Nanobody variants against a Bacillaceae FeS cluster biogenesis domain-containing protein

Target sequence: MKVHFTELAKDQLDSYYNEHQQQAGLQLLYDTDGCGCSVDGVFILTIQDEQEHVDMELSSNYRPVGIESRHAVFLDEEMTVDFLPKYQTFMLKSDQQIINPRMRFVSRRENDGEET

Starting nanobody, numbered sequentially rather than by an antibody scheme: QVQLQESGGGLVQAGGSLRLSCAASGGTFSTYNMGWFRQAPGKEREFVAASFREVDLTYYADSVRGRFTISRDNAKNTVYLEMNSLKPEDTAVYYCAAWRSPIVRLSGGGSADFWGQGTQVTVSS

Predicted starting complex, target first:
Amino acid sequence: MKVHFTELAKDQLDSYYNEHQQQAGLQLLYDTDGCGCSVDGVFILTIQDEQEHVDMELSSNYRPVGIESRHAVFLDEEMTVDFLPKYQTFMLKSDQQIINPRMRFVSRRENDGEET
Amino acid sequence: QVQLQESGGGLVQAGGSLRLSCAASGGTFSTYNMGWFRQAPGKEREFVAASFREVDLTYYADSVRGRFTISRDNAKNTVYLEMNSLKPEDTAVYYCAAWRSPIVRLSGGGSADFWGQGTQVTVSS
């Protein structure tokens, strides 16, 4: 499985990485909100925590990208992460589908908590 | 139960312009993503444009980007496709579609909760 980052997407993420001197890879995280049976989960783009395990790594033209392998069924063999300046949002897509038209970048996981 | 009715199709010369309308009835229009697909003879139905309700985001197939504009009027429960610089390869039946999922199928004829009956657009060279 491959992820291609467009130049716009790389520029947007580089702004964050340089400003915060970040070294961690990226993760496509399947977020299931839990708010309803009529809404499936969506992918968000986030920074890997040093203690988080991703069990599958995608080929990337940018930084390392990880996923949980159980979520690969919702993805495609070749994908693109784009950034849409007009809407200030990322998009996850492939030749077959738009997987998330407005993919959030979450630079810090909420509640950073190791708390359970 | 959303019902979709397209109008505004017709015959136009290459380089011309046309505006399609899709009137929606039944259900709550503002809760749906709206879009346009098209099917040329002997081809699969393909994605043209989408207007996503949650973020007022529009997205276009590469073949039409810069020439076509999708818009919606929530007061009239209508979505529009303004087509400029039309080419013979734009000749197709154009279908209005409504769906709730954030996912848009670009291949395999598309996927939507509701489809219109289609309107013919013919671009002569």
């Amino acid at each position: 499985m491959k992820v291609h980052f467009t130049e716009l997407a790389k520029d947007q993420l580089d702004s964050y990485y340089n400003e915060h001197q970040q070294q961690a890879g990226l993760q496509l995280l399947y977020d299931t909100d839990g708010c309803g049976c009529s809404v499936d989960g969506v992918f968000i783009l986030t920074i890997q925590d040093e203690q988080e395990h991703v069990d599958m790594e995608l080929s990337s033209n940018y930084r390392p990208v990880g996923i949980e392998s159980r979520h690969a069924v919702f993805l495609d063999e070749e994908m693109t992460v784009d950034f849409l300046p007009k809407y200030q949002t990322f998009m996850l897509k492939s030749d077959q589908q738009i997987i998330n038209p407005r993919m959030r970048f979450v630079s810090r996981r909420e509640n950073d908590g190791e708390e359970t | 139960q959303v019902q979709l009715q397209e109008s505004g199709g017709g015959l136009v010369q290459a380089g011309g312009s046309l505006r399609l309308s899709c009137a929606a009835s039944g259900g709550t229009f503002s809760t749906y993503n709206m879009g346009w697909f098209r099917q040329a003879p002997g081809k699969e139905r393909e994605f043209v444009a989408a207007s996503f309700r949650e973020v007022d985001l529009t997205y276009y197939a590469d073949s039409v980007r810069g020439r076509f504009t999708i818009s919606r009027d929530n007061a009239k429960n209508t979505v529009y496709l303004e087509m400029n610089s039309l080419k013979p390869e734009d000749t197709a039946v154009y279908y209005c579609a409504a769906w709730r999922s954030p996912i848009v199928r670009l291949s395999g004829g598309g996927s939507a909760d509701f489809w219109g009956q289609g309107t013919q657009v013919t671009v002569s060279s």

All structures and binding outcomes here are computational estimates, and none has been measured.

1. The CDR2 pair V55I and T58L was worth a look, because it improved predicted binding. Val55 had packed against target Arg102, whereas Ile55 found no steady partner. Leu58 gave up threonine's side-chain hydrogen bond to target Tyr87 but kept the backbone one. Elsewhere, binder Arg53 bonded to the target's Gly36 backbone, and binder Pro102 and Ile103 packed against target Val42 and Ile99, respectively. The benefit may have come from this wider adjustment. Both mutations were carried forward in the new incumbent.

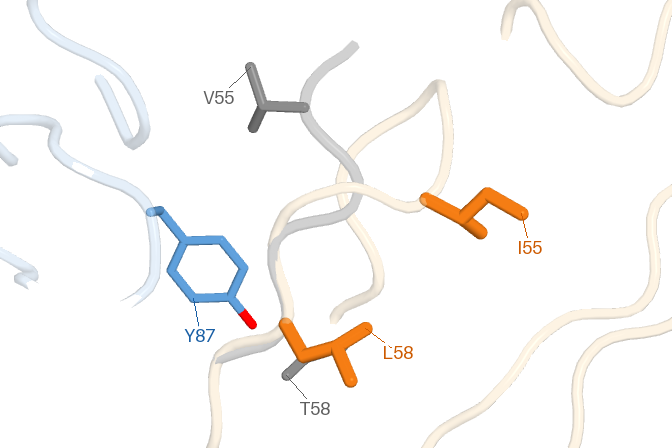
V55I and T58L beside target Tyr87, with the old binder laid onto the new pose, old side chains gray, new ones orange and target residues blue. Each close-up shows one of several predicted models, with close polar atoms joined by dashes; the text counts only contacts that most of the models share.

2. The R53H and Y59N variant lost much of its predicted affinity. In the incumbent, Arg53 bonded to the target's Gly36 backbone, while Tyr59 lay against target Met91 and Ile98 and hydrogen-bonded to Lys93. The variant could not be placed reliably and was dropped. Small, polar asparagine probably covered that hydrophobic patch poorly, though His53 may have contributed.

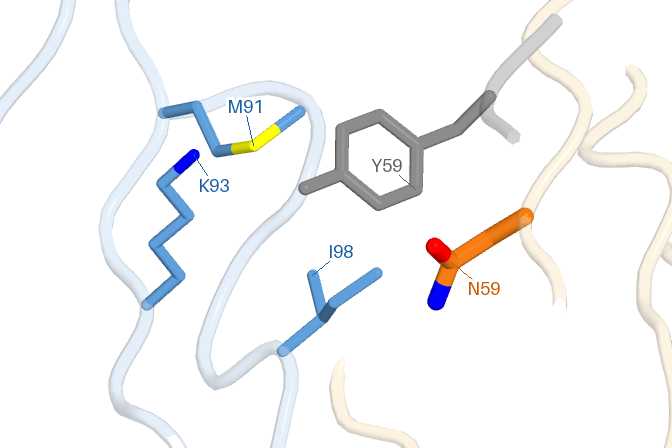
Y59N with target Met91, Lys93 and Ile98.

3. In the predictions, R53G with R105P in CDR3 appeared to compromise binding. Gly53 lost the bond to target Gly36, and Pro105, like arginine, only grazed target Gln96 and Gln97. Binder Ile55 gained contacts with target Pro101 and Arg102, but CDR3 lost its packing on Val42 and Ile99. Glycine adds backbone freedom and proline restricts it, so either could have unsettled the loops. Neither was kept.

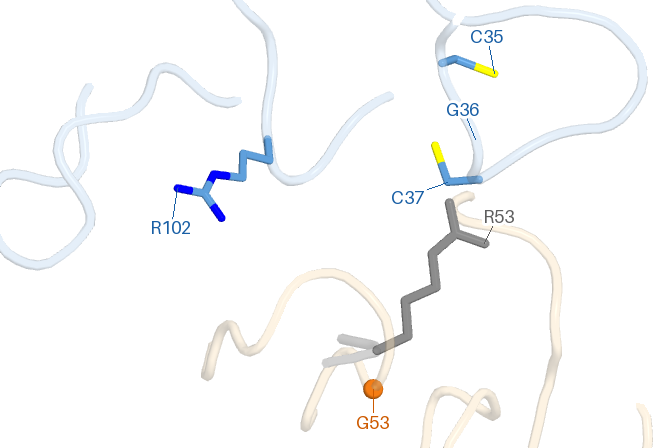
R53G near target Cys35, Gly36, Cys37 and Arg102.

4. The computed affinity conferred by V104M and G109Q, both in CDR3, exceeded that of the incumbent. Met104 kept valine's packing and backbone-to-backbone hydrogen bond with target Ile98, and position 109 had no steady contact before or after. Binder Arg53 lost its bond to target Gly36, which therefore seemed dispensable. Flexible methionine may have fitted Ile98 better, but the contacts did not explain the gain. Both mutations joined the incumbent.

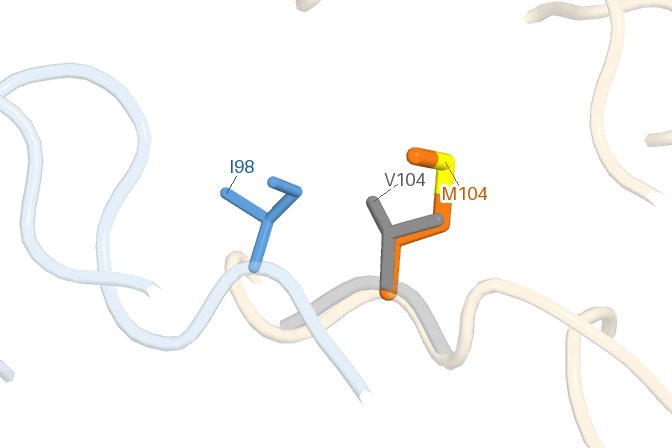
V104M against target Ile98.

5. The model suggested that L57V with P102W left affinity lower than before. Leu57 had spanned target Leu84 and Tyr87, while the shorter valine reached only Tyr87. Trp102 turned proline's glancing contacts with target Val42 and Pro101 into packing, and binder Ile55 also met Pro101. Losing Leu84, or replacing a loop-shaping proline, may have outweighed these additions. The incumbent stayed.

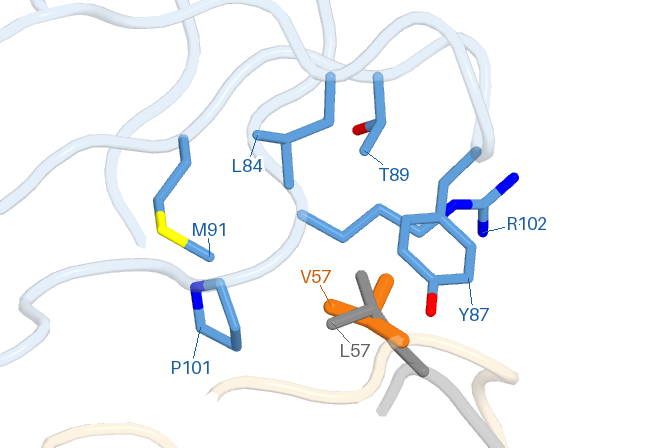
L57V among target Leu84, Tyr87, Thr89, Met91, Pro101 and Arg102.

6. I103R in CDR3 was worth a look, because it greatly improved modelled binding. Isoleucine had packed against target Ile99. Arginine preserved that contact, added packing on Gln97, and hydrogen-bonded to both Gln97 and the Phe74 backbone. Binder Phe52 also gained packing on target Ile98. The site apparently suited a long side chain whose hydrocarbon stem could pack while its tip donated hydrogen bonds. This variant became the incumbent.

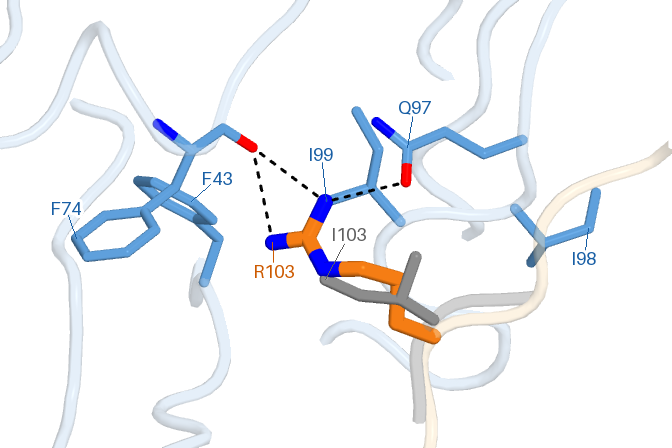
I103R with target Phe43, Phe74, Gln97, Ile98 and Ile99.

7. The D56W and Y59R variant lost predicted affinity by a wide margin. Asp56 had only brushed target Tyr87, whereas Tyr59 engaged Met91, Ile98 and Lys93. No trustworthy bound structure emerged, and the pair was discarded. Arg59 would bring positive charge near target Lys93, a plausible penalty, although the bulky Trp56 could also have interfered.

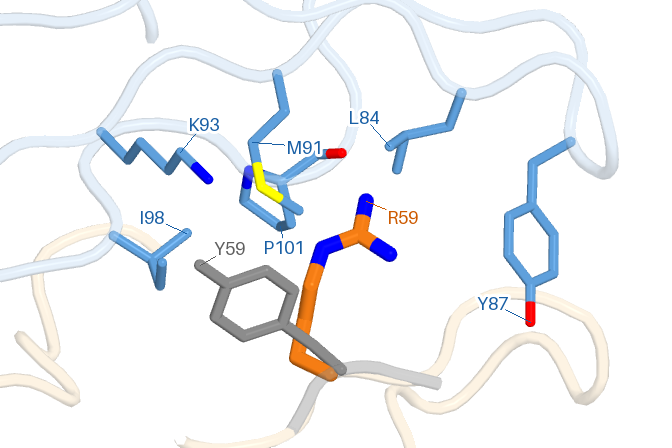
Y59R laid onto the earlier design's pose, with target Leu84, Tyr87, Met91, Lys93, Ile98 and Pro101.

8. Computationally, F52V in CDR2 appeared to compromise binding severely. Phenylalanine had bridged target Ile98 and Pro101, but valine touched only Pro101, and binder Leu57 lost target Leu84 as well. Hydrophobicity alone was apparently insufficient here: the ring's size and shape probably filled the gap and supported neighboring contacts. Phe52 was retained.

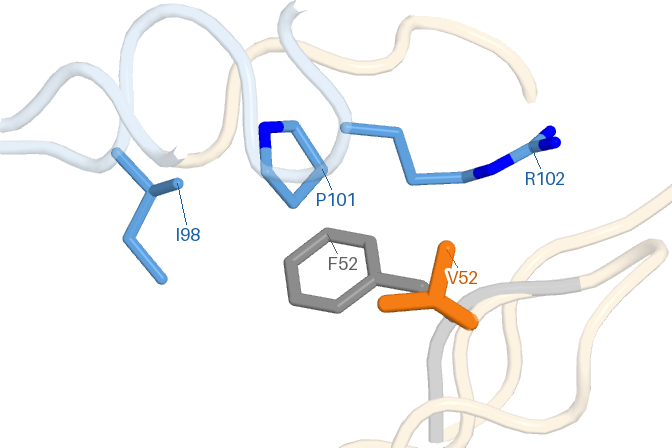
F52V with target Ile98, Pro101 and Arg102.

9. The predicted affinity conferred by Y59L roughly equaled that of the incumbent. Leucine kept the packing on target Met91 and Ile98 but could not hydrogen-bond to Lys93. Binder Leu57 picked up target Pro101, while binder Phe52 lost Ile98. This suggested that hydrophobic coverage mattered more at position 59 than the hydroxyl did. With no clear gain, Tyr59 stayed.

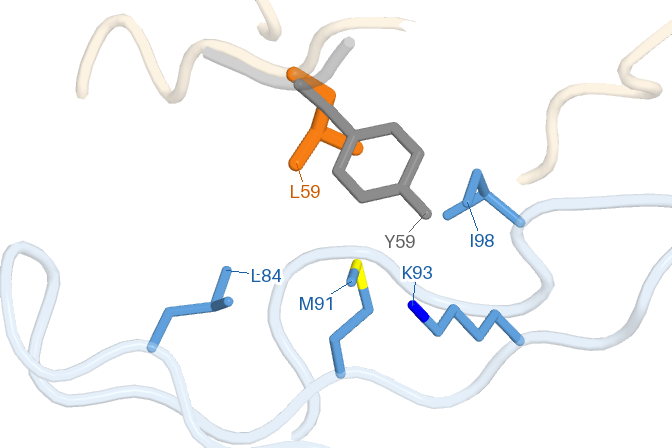
Y59L with target Leu84, Met91, Lys93 and Ile98.

10. The model suggested that L57D with L58V left affinity far lower than before. Asp57 still packed on target Tyr87 but lost Leu84, and Val58 had no steady contact. Backbone bonding to Tyr87 shifted from binder position 58 to positions 56 and 57, and binder Arg103 lost its bond to target Phe74. A carboxylate in a hydrophobic site is costly to desolvate and may have displaced the loop, though valine's share was unresolved. Both were dropped.

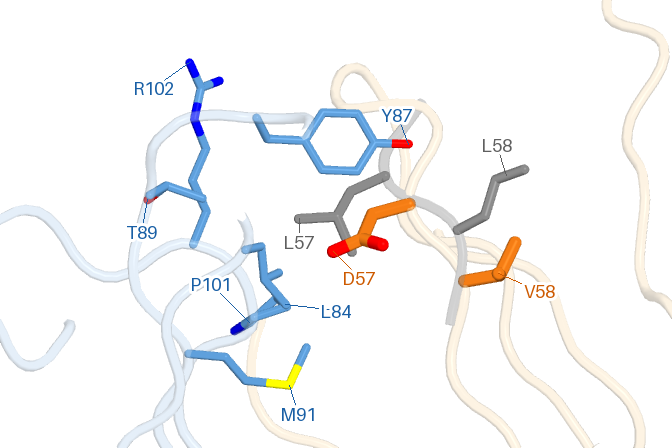
L57D and L58V with target Leu84, Tyr87, Thr89, Met91, Pro101 and Arg102.

11. Y59R with R105S was worth a look, because it sharply impaired predicted binding. The modelled complex was too uncertain to assign new contacts. Arg105 had merely skimmed target Gln96 and Gln97, so replacing Tyr59 on Met91, Ile98 and Lys93 was the likelier cause. Variant 7 pointed the same way, although Y59R was never tested alone. The incumbent stood.

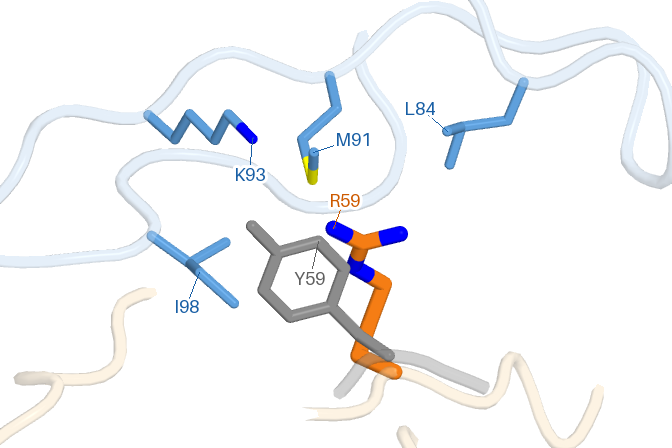
Y59R with target Leu84, Met91, Lys93 and Ile98.

12. The F52Y and R105S variant lost predicted affinity. Tyr52 kept target Pro101 but lost Ile98, and Ser105 remained as peripheral to Gln96 and Gln97 as arginine. Binder Ile55 and Leu57 lost target Tyr87 and Leu84, respectively, while binder Ile55 and Pro102 gained Pro101. The added hydroxyl may have shifted CDR2, but an effect of serine could not be excluded. Neither was adopted.

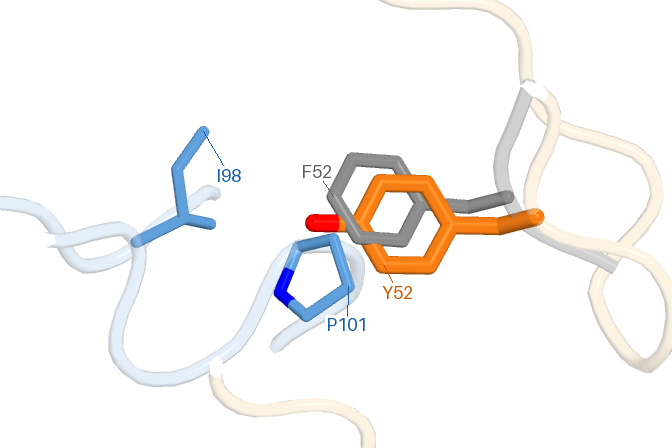
F52Y with target Ile98 and Pro101.

13. In the calculations, R53I with L58F appeared to weaken binding. Position 53 had no steady contact either way, and Phe58 preserved the backbone bond to target Tyr87. The changes were indirect: binder Phe52, Ile55 and Leu57 lost target Ile98, Tyr87 and Leu84, respectively, while binder Ile55 and Pro102 gained Pro101. As in variant 12, packing that moved toward Pro101 seemed a poor exchange. The incumbent was unchanged.

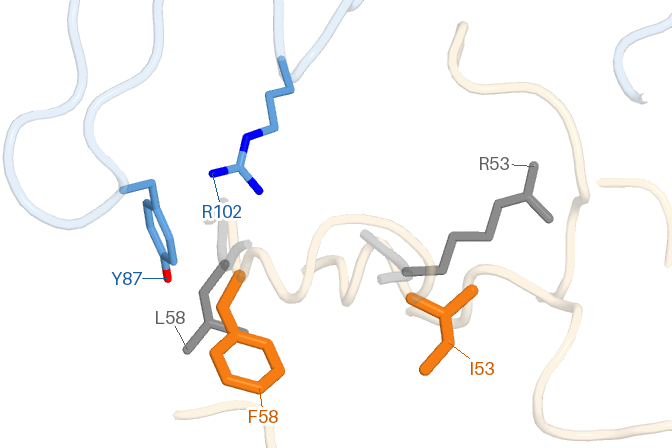
L58F and R53I with target Tyr87 and Arg102.

14. The modelled affinity conferred by R105Y about matched that of the incumbent. Tyrosine packed against target Gln97, where arginine had only grazed Gln96 and Gln97. A ring against this polar edge apparently added little, so Arg105 remained.

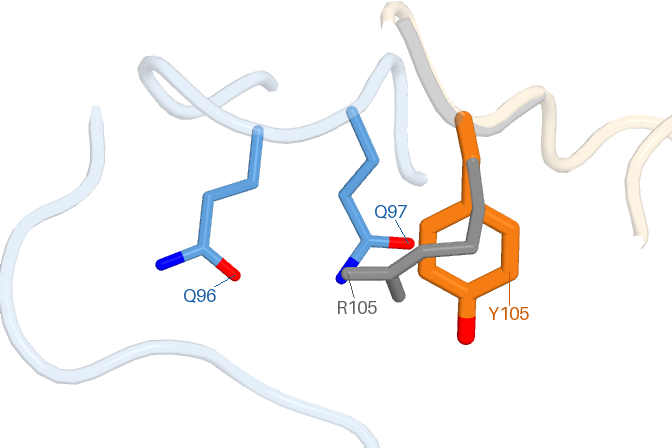
R105Y beside target Gln96 and Gln97.

15. The model suggested that Y59D with L106N left affinity much lower than before. Tyr59 had covered target Met91 and Ile98, while Leu106 in CDR3 packed on Gln96 and Gln97 and paired its backbone with that of Gln96. The variant had no dependable pose and was set aside. Both mutations put small polar groups in packing positions, and any attraction between Asp59 and target Lys93 apparently failed to compensate.

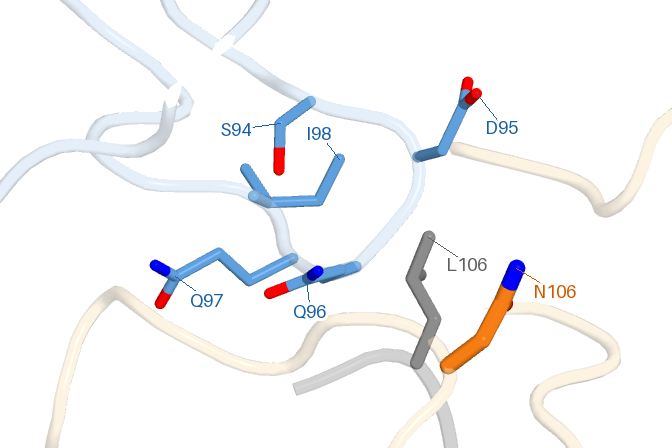
L106N laid onto the earlier design's pose, along target Ser94 to Ile98.

16. L57G with L106A was worth a look, because it heavily impaired computed binding. The leucines had rested on target Leu84 and Tyr87 in CDR2's case, and on Gln96 and Gln97 in CDR3's. No credible complex was predicted after their removal. Stripping packing from both loops probably left too little support, although the separate costs were unknown. Both leucines stayed.

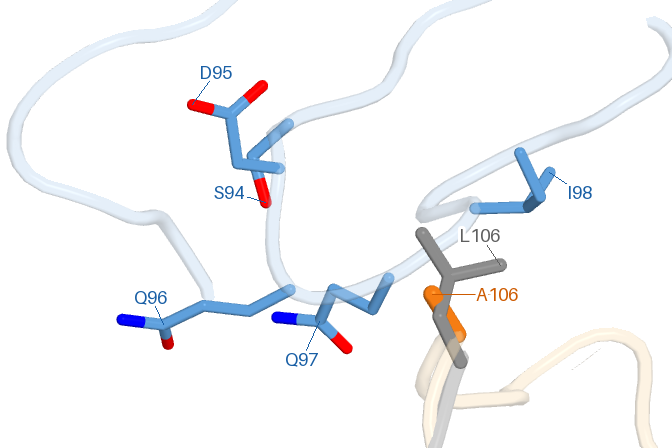
L106A laid onto the earlier design's pose, along target Ser94 to Ile98.

17. The L57W variant suffered a large loss of predicted affinity. Tryptophan kept target Leu84 and Tyr87 and also reached Met91 and Pro101, while binder Pro102 and Arg105 gained packing on Pro101 and Gln97. However, binder Phe52 lost target Ile98 and binder Ile55 lost Tyr87. The large ring may have crowded its neighbors, so broader contact did not mean a better fit. Leu57 was kept.

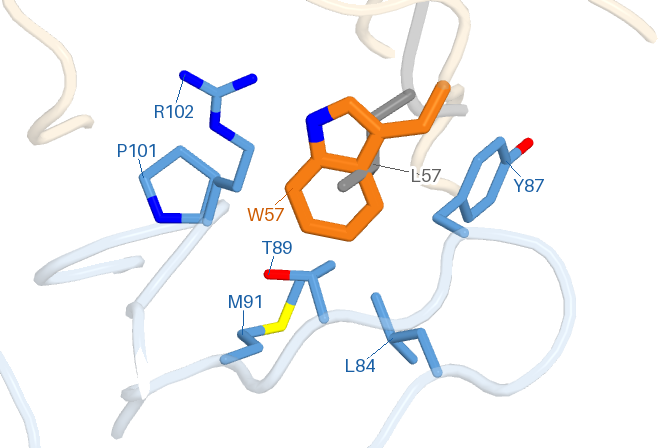
L57W among target Leu84, Tyr87, Thr89, Met91, Pro101 and Arg102.

The best design overall was variant 6, carrying V55I, T58L, I103R, V104M and G109Q. It had a confidently modelled interface and far better predicted binding than the start.

Final sequence: QVQLQESGGGLVQAGGSLRLSCAASGGTFSTYNMGWFRQAPGKEREFVAASFREIDLLYYADSVRGRFTISRDNAKNTVYLEMNSLKPEDTAVYYCAAWRSPRMRLSGQGSADFWGQGTQVTVSS

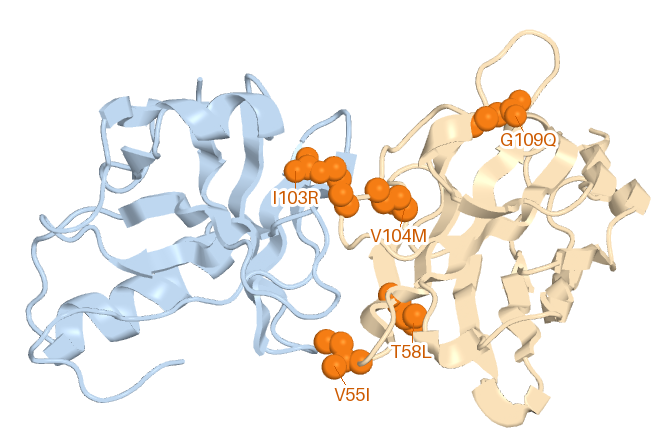
The whole final complex, with the target pale blue, the binder pale orange and side chains that differ from the start as orange spheres.

Against this target, the predictions favored a closely fitted hydrophobic CDR2: phenylalanine at 52 across target Ile98 and Pro101, leucine at 57 on Leu84 and Tyr87, and tyrosine or leucine at 59 over Met91 and Ile98. In the best design, binder Leu58 also bonded through its backbone to target Tyr87, Ile55 packed on Tyr87 and Arg102, and Glu54 formed a salt bridge with Arg102.

In CDR3, the predictions favored backbone pairing of Met104 and Leu106 with target Ile98 and Gln96, with Leu106 also packing on Gln96 and Gln97. The clearest single gain came from arginine at 103, which combined packing on target Gln97 and Ile99 with hydrogen bonds to Gln97 and the Phe74 backbone. Position 105 accepted arginine or tyrosine.

The predictions argued against shrinking Phe52 or enlarging Leu57 to tryptophan. On evidence from paired mutations only, they also disfavored tyrosine at 52, smaller residues at 57 and 106, and charged or small polar residues at 59. Added contacts brought no predicted gain when the existing CDR2 packing was disturbed.